Client: The target is dual specificity protein phosphatase 13-like, from Cyprininae.

Target sequence: CFNSCILSICRSVANDRFSVWKLGITRVLNAAHGKMHCQGSHQFYGSTVEYYGVPADDSPSFNLSVYFHPCADYIKEVLSSPGERVLVHCAVGVSRSASLVLAYLMIHQHLSLLEAIKTVKEHRWIFPNRGFLKQLRALDATLR

Starting binder: PDFYKNIKNPEDKRMFIHFGNRLISDYKDLFTEEQLKEMFSKGKSLSQLQDLQFKIFEIDMQQ

Predicted starting complex, target first:
């Protein structure tokens, strides 16, 4: 489920409605909602895909942490529903979306930050910015 | 050595340049630009850049 269902995917896949459909993705969490090069909306993906947008900037000063628990809960809800698959993406797919997936693994799969990083980097490159990493470390300390 | 084999994909090359520059910008208070560029000369793949980023993050957290 983690290895194939939670994807930090580059913009080209997220912007290709046929690829989303073919992969069996039924829910989209767009971490770059309303940002340059991210076209996500319910209208864009059609009626068969539920959409959840987060208007995050890939900036060390952006407070992504306010979205950690809501997004982790959303991912957990989707993955707990039979037949549901979630795409978690942003413009490049390695910082904003990666940070939200890491938070999900920490909150609901009870991994440490280091364990979550090890898990995700086995499947794709991730480059959370300095601010997001600090925010994730603060989350890790809270969850101990 | 020349690691263009790991950056043959034009998208991967653009990502390496982008995230290398961001790493320099993010951490220039801990290291000089020259020190960071020297670290890059060792790691010339996205995987190596990723590992360098996390190593630098560990140092950052010791403050």
């Amino acid at each position: 489920c983690f290895n194939s269902c939670i994807l930090s995917i580059c913009r080209s896949v997220a912007n290709d409605r046929f690829s989303v459909w073919k992969l069996g993705i039924t829910r989209v969490l767009n971490a770059a909602h309303g940002k340059m090069h991210c076209q996500g909306s319910h209208q864009f993906y059609g009626s068969t895909v539920e959409y959840y947008g987060v208007p995050a900037d890939d900036s060390p000063s952006f407070n992504l942490s306010v979205y950690f628990h809501p997004c982790a809960d959303y991912i957990k809800e989707v993955l707990s529903s039979p037949g549901e698959r979630v795409l978690v993406h942003c413009a490049v797919g390695v910082s904003r979306s990666a940070s939200l997936v890491l938070a999900y693994l920490m909150i609901h799969q009870h991994l440490s930050l280091l364990e979550a990083i090890k898990t995700v980097k086995e499947h794709r490159w991730i480059f959370p910015n300095r601010g997001f990493l600090k925010q994730l470390r603060a989350l890790d300390a809270t969850l101990r | 050595p020349d690691f263009y084999k790991n950056i043959k994909n034009p998208e991967d090359k653009r990502m390496f340049i982008h995230f290398g520059n961001r790493l320099i910008s993010d951490y220039k208070d801990l290291f000089t630009e020259e020190q960071l560029k020297e670290m890059f000369s060792k790691g010339k793949s996205l995987s190596q850049l990723q590992d360098l980023q996390f190593k630098i993050f560990e140092i950052d957290m010791q403050q």

Consultant: All structures and binding effects here come from computational prediction, not laboratory measurement.

Client: What does Q53I/F54K, in the binder's helix 3, do in round one?

Consultant: It is predicted to weaken binding greatly, leaving no reliable placement. In the parent, Q53 touches target F127, and F54 nestles among target I117, I126, P128 and L133. A charged lysine probably suits that greasy patch poorly, though isoleucine may share the blame.

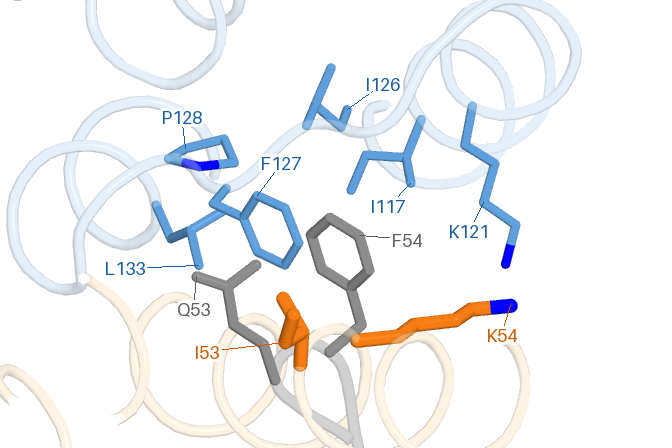
Q53I/F54K overlaid on the parent's pose near target I117, I126, F127 and P128, with old side chains gray, new ones orange and target residues blue. The close-ups each come from a single predicted structure, whose polar contacts are dashed; the description keeps to bonds found in a majority of the models.

Client: How about F19Y/Y27D in helix 1?

Consultant: Predicted affinity is lower. Position 19 trades target V92 for W125, keeping V94 and F127. D27 forms a salt bridge with target R130, where tyrosine rested, but binder D26 and D29 lose their bonds to that arginine. The added acid may disrupt the existing arrangement.

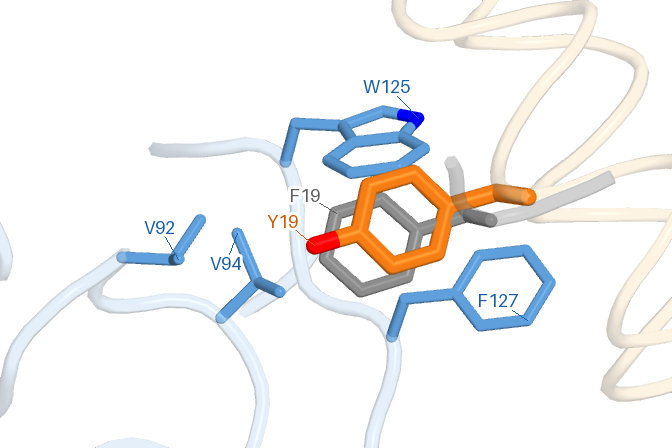
F19Y beside target V92, V94, W125 and F127.

Client: And F19I/D51G?

Consultant: This is computed to be strongly unfavorable, with no dependable complex. The pair removes the ring against target V92, V94 and F127 and helix 3's salt bridge to target K121. Glycine may also loosen the helix.

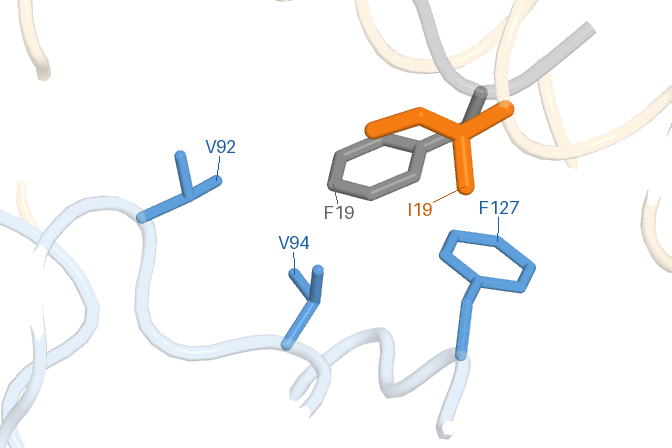
F19I near target V92, V94 and F127.

Client: What happens with D26S/D60N?

Consultant: The modelled interaction gets much weaker, and the binder's position becomes uncertain. Both parent aspartates hold target R130: D26 from helix 1 by hydrogen bonds involving backbone, D60 from helix 3 by a salt bridge. Neutralizing both plausibly undoes that anchor.

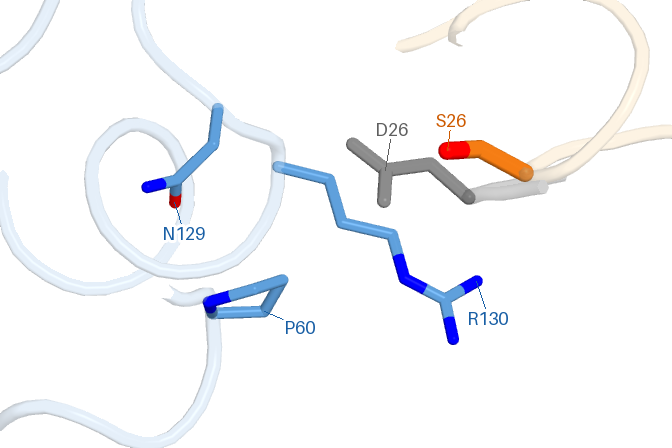
D26S near target P60, N129 and R130.

Client: What about F19Y/D29M?

Consultant: Predicted affinity is about the same, so the parent stays. Y19 again meets target V94, W125 and F127, while M29 gives up the salt bridge to target R130. Both seem tolerable, which points toward Y27D as the problem in round two.

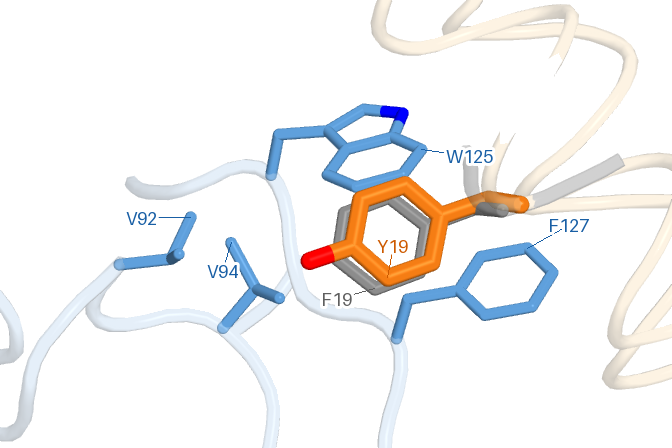
F19Y with target V92, V94, W125 and F127.

Client: How does L30D/L46A fare?

Consultant: It is predicted to weaken binding sharply, and no trustworthy pose emerges. L30, in helix 1, only grazes target R130, whereas L46, in helix 3, lies against target W125 and F127. Alanine probably covers those rings poorly, and D30 could crowd the neighboring acids.

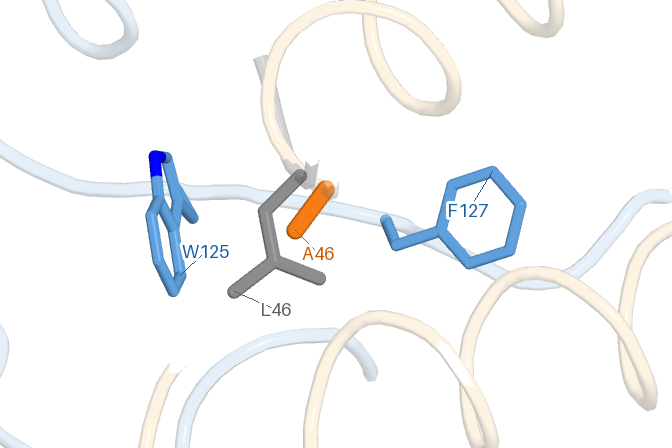
L46A beside target W125 and F127.

Client: And L46K/F57L, both in helix 3?

Consultant: The pair is computed to be unfavorable. K46 hardly reaches target W125, and position 57 leaves target L113, L133, K134 and R137 for F127. The binder shifts, breaking the salt bridge from its R22 to target D58. The original hydrophobic side chains may help fix its orientation.

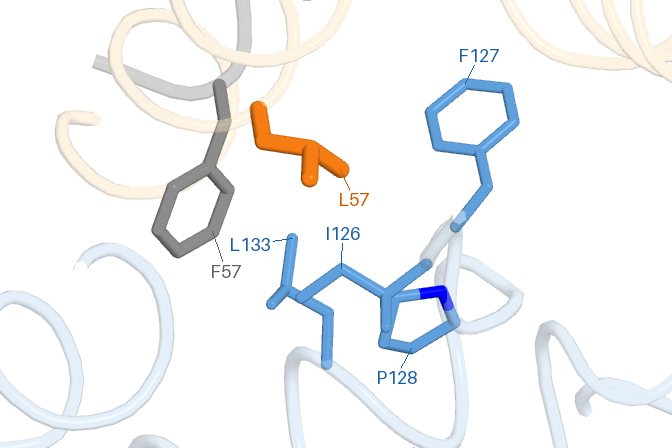
F57L near target I126, F127, P128 and L133, with the old binder overlaid on the new pose.

Client: What does Q53F/M61E do to that helix?

Consultant: The modelled interaction gets weaker. F53 adds target P128 and L133 to F127, and E61 forms a salt bridge with target R137 but loses K134. Meanwhile, binder L49 leaves target F127 and binder F19 leaves V94, so the new ring may displace its neighbors.

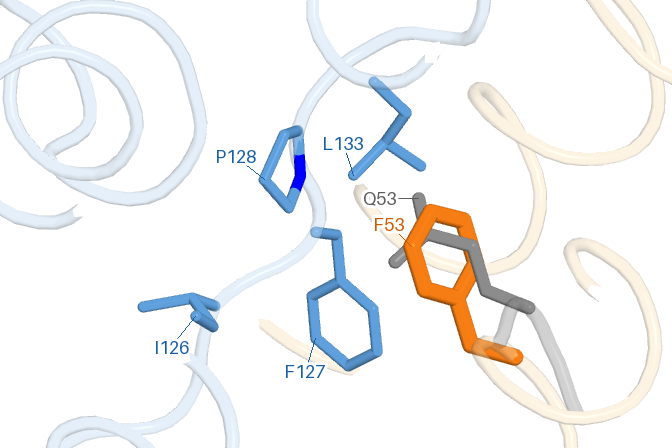
Q53F among target I126, F127, P128 and L133.

Client: What about D26W/Q53F?

Consultant: Predicted affinity is far lower, with no credible placement. Q53F still allowed a pose beside M61E, so suspicion falls on tryptophan, which puts a bulky ring where a small acid bonds with target R130.

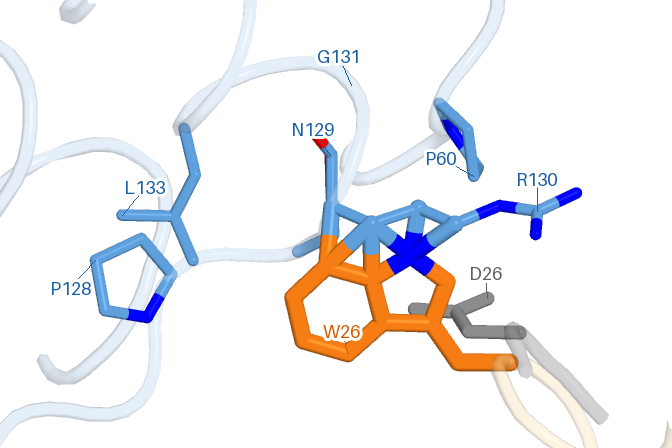
D26W near target P60, P128, N129 and R130.

Client: And R22E/Q50V?

Consultant: That is predicted to weaken binding. In helix 1, R22 pairs with target D58 and hydrogen-bonds to the backbone of F127 and P128; glutamate keeps none of this and may repel D58. In helix 3, V50 still touches target W125 but loses F127 and glutamine's hydrogen bond to the I126 backbone.

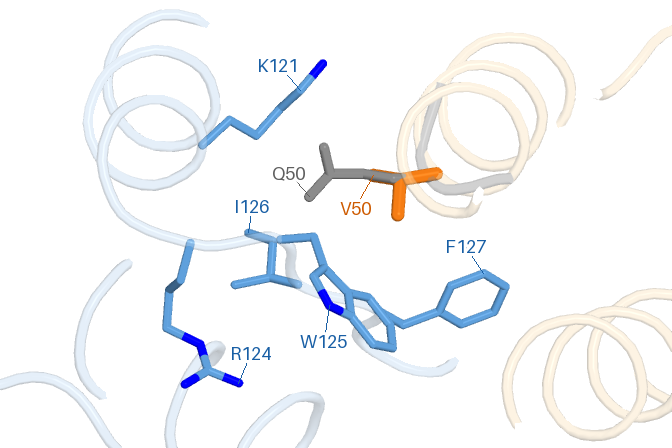
Q50V beside target W125, I126 and F127.

Client: How does H18K/S47N fare?

Consultant: Predicted affinity is higher, and this becomes the parent. K18, in helix 1, brushes target V92, where histidine had no consistent contact. Position 47, in helix 3, skims target W125 before and after. Such marginal contacts don't explain the gain.

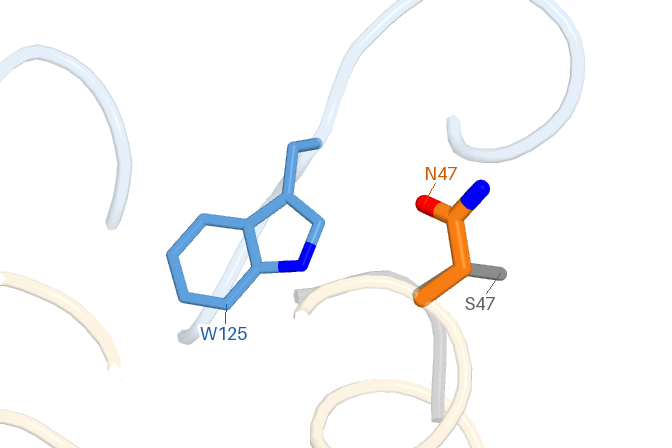
S47N next to target W125.

Client: What about E11K/Q53L?

Consultant: The modelled interaction gets stronger, so both substitutions carry forward. Position 11, in helix 1, makes no lasting target contact either way. L53 meets target F127 and L133, as glutamine does in the parent, and binder F57 gains contact with target R137. Leucine plausibly suits this nonpolar surface without phenylalanine's bulk or isoleucine's branching near the backbone, though its effect isn't isolated.

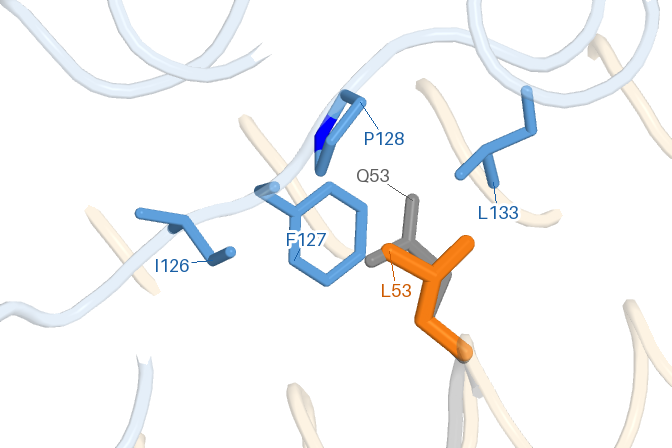
Q53L among target I126, F127, P128 and L133.

Client: And L23F/F54Q?

Consultant: This is computed to be highly unfavorable, with no reliable binding arrangement. L23, in helix 1, touches target F127, and a ring may crowd it. F54 covers target I117, K121, I126 and P128; as in round one, a polar replacement probably fits badly.

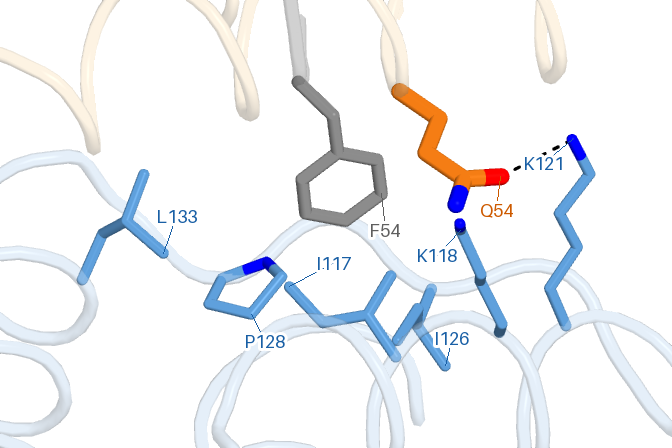
F54Q near target I117, K121, I126 and P128.

Client: What does D29G/L49A do?

Consultant: It is predicted to weaken binding. G29 loses the salt bridge to target R130, and A49, in helix 3, scarcely reaches the target F127 that leucine leans against. Since losing that bridge was tolerated earlier, reduced packing or glycine's flexibility is the likelier cause.

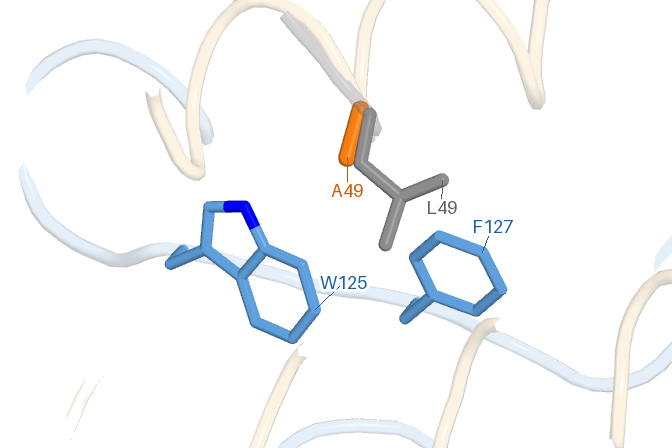
L49A beside target W125 and F127.

Client: How about Y27Q/D60G?

Consultant: Predicted affinity is much lower. Q27 lets go of target R130, and G60 swaps its salt bridge there for a backbone hydrogen bond to target R137. The binder shifts, and its D26 and D29 also lose bonds to R130, suggesting these contacts support one another.

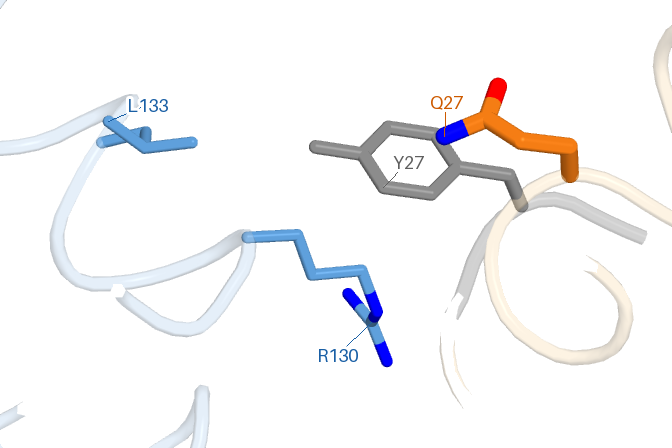
Y27Q near target R130 and L133.

Client: And L46Y/N47R?

Consultant: The pair is computed to be unfavorable. Y46 keeps leucine's packing and backbone hydrogen bond with target W125, which position 47 still only skims. Elsewhere, binder M15, L53 and F57 lose target W125, L133 and R137, respectively. The local contacts offer no clear reason.

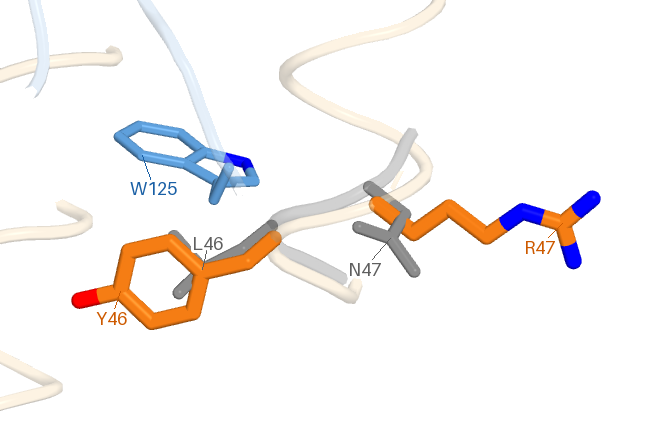
L46Y/N47R beside target W125.

Client: What happens with G43L/L46W?

Consultant: It is predicted to strengthen binding and becomes the parent. Position 43, in a loop, has no persistent target contact before or after. W46 retains both interactions with target W125. Binder L49 gains W125 and E58 gains target L114, while M15, L23 and F57 shed contacts. Tryptophan's broad ring may fit especially well, but L43 could contribute.

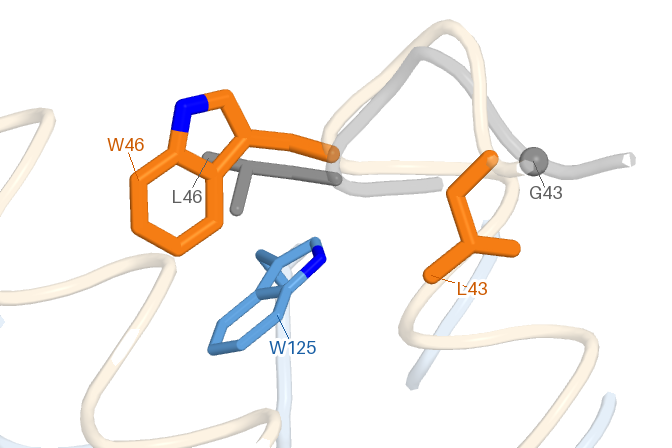
G43L/L46W with target W125.

Client: What about R22A/D29N?

Consultant: The modelled interaction is essentially unchanged, and the parent stays. A22 loses target D58, F127 and N129, N29 loses target R130, and binder L23 regains F127. Both salt bridges appear dispensable here, so R22E/Q50V probably suffered from charge reversal or from losing Q50.

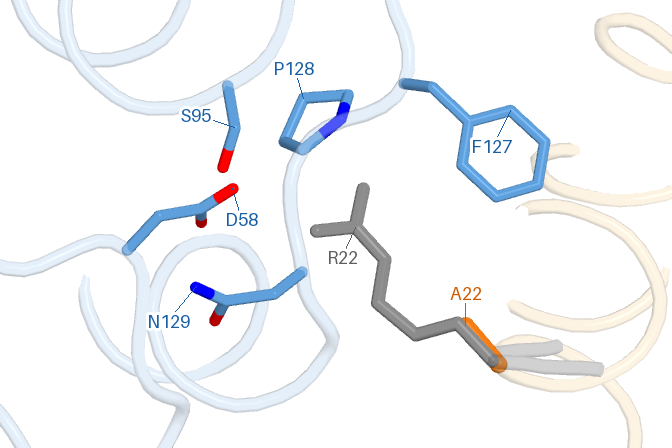
R22A near target D58, F127 and N129.

Client: Which design is best overall?

Consultant: The one carrying E11K/H18K/G43L/L46W/S47N/Q53L. Its predicted affinity is far higher than the starting binder's, and its interface is confidently modelled.

Final binder: PDFYKNIKNPKDKRMFIKFGNRLISDYKDLFTEEQLKEMFSKLKSWNQLQDLLFKIFEIDMQQ

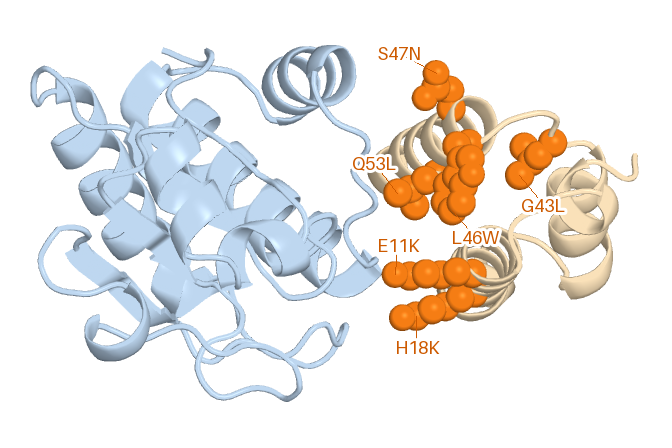
The whole final complex, with the target pale blue, the binder pale orange and side chains that differ from the start as orange spheres.

Client: What does this target want from a binder?

Consultant: The predictions favor hydrophobic coverage of the target's W125 to P128 loop and adjacent helices: an aromatic at binder position 19, tryptophan at 46, leucine at 49 and 53, and phenylalanine at 54 and 57. They also favor binder D26, Y27 and D60 around target R130. The best design keeps Q50 bonded to the target I126 backbone and D51 paired with target K121, while the salt bridges from binder R22 and D29 look optional.

Substitutions came in pairs, so individual roles remain inferences. With that caveat, the predictions argue against polar residues at binder position 54, bulky rings at 26 or 53, shrinking 46 or 49, extra acids at 22, 27 or 30, and removing the acids at 26 and 60.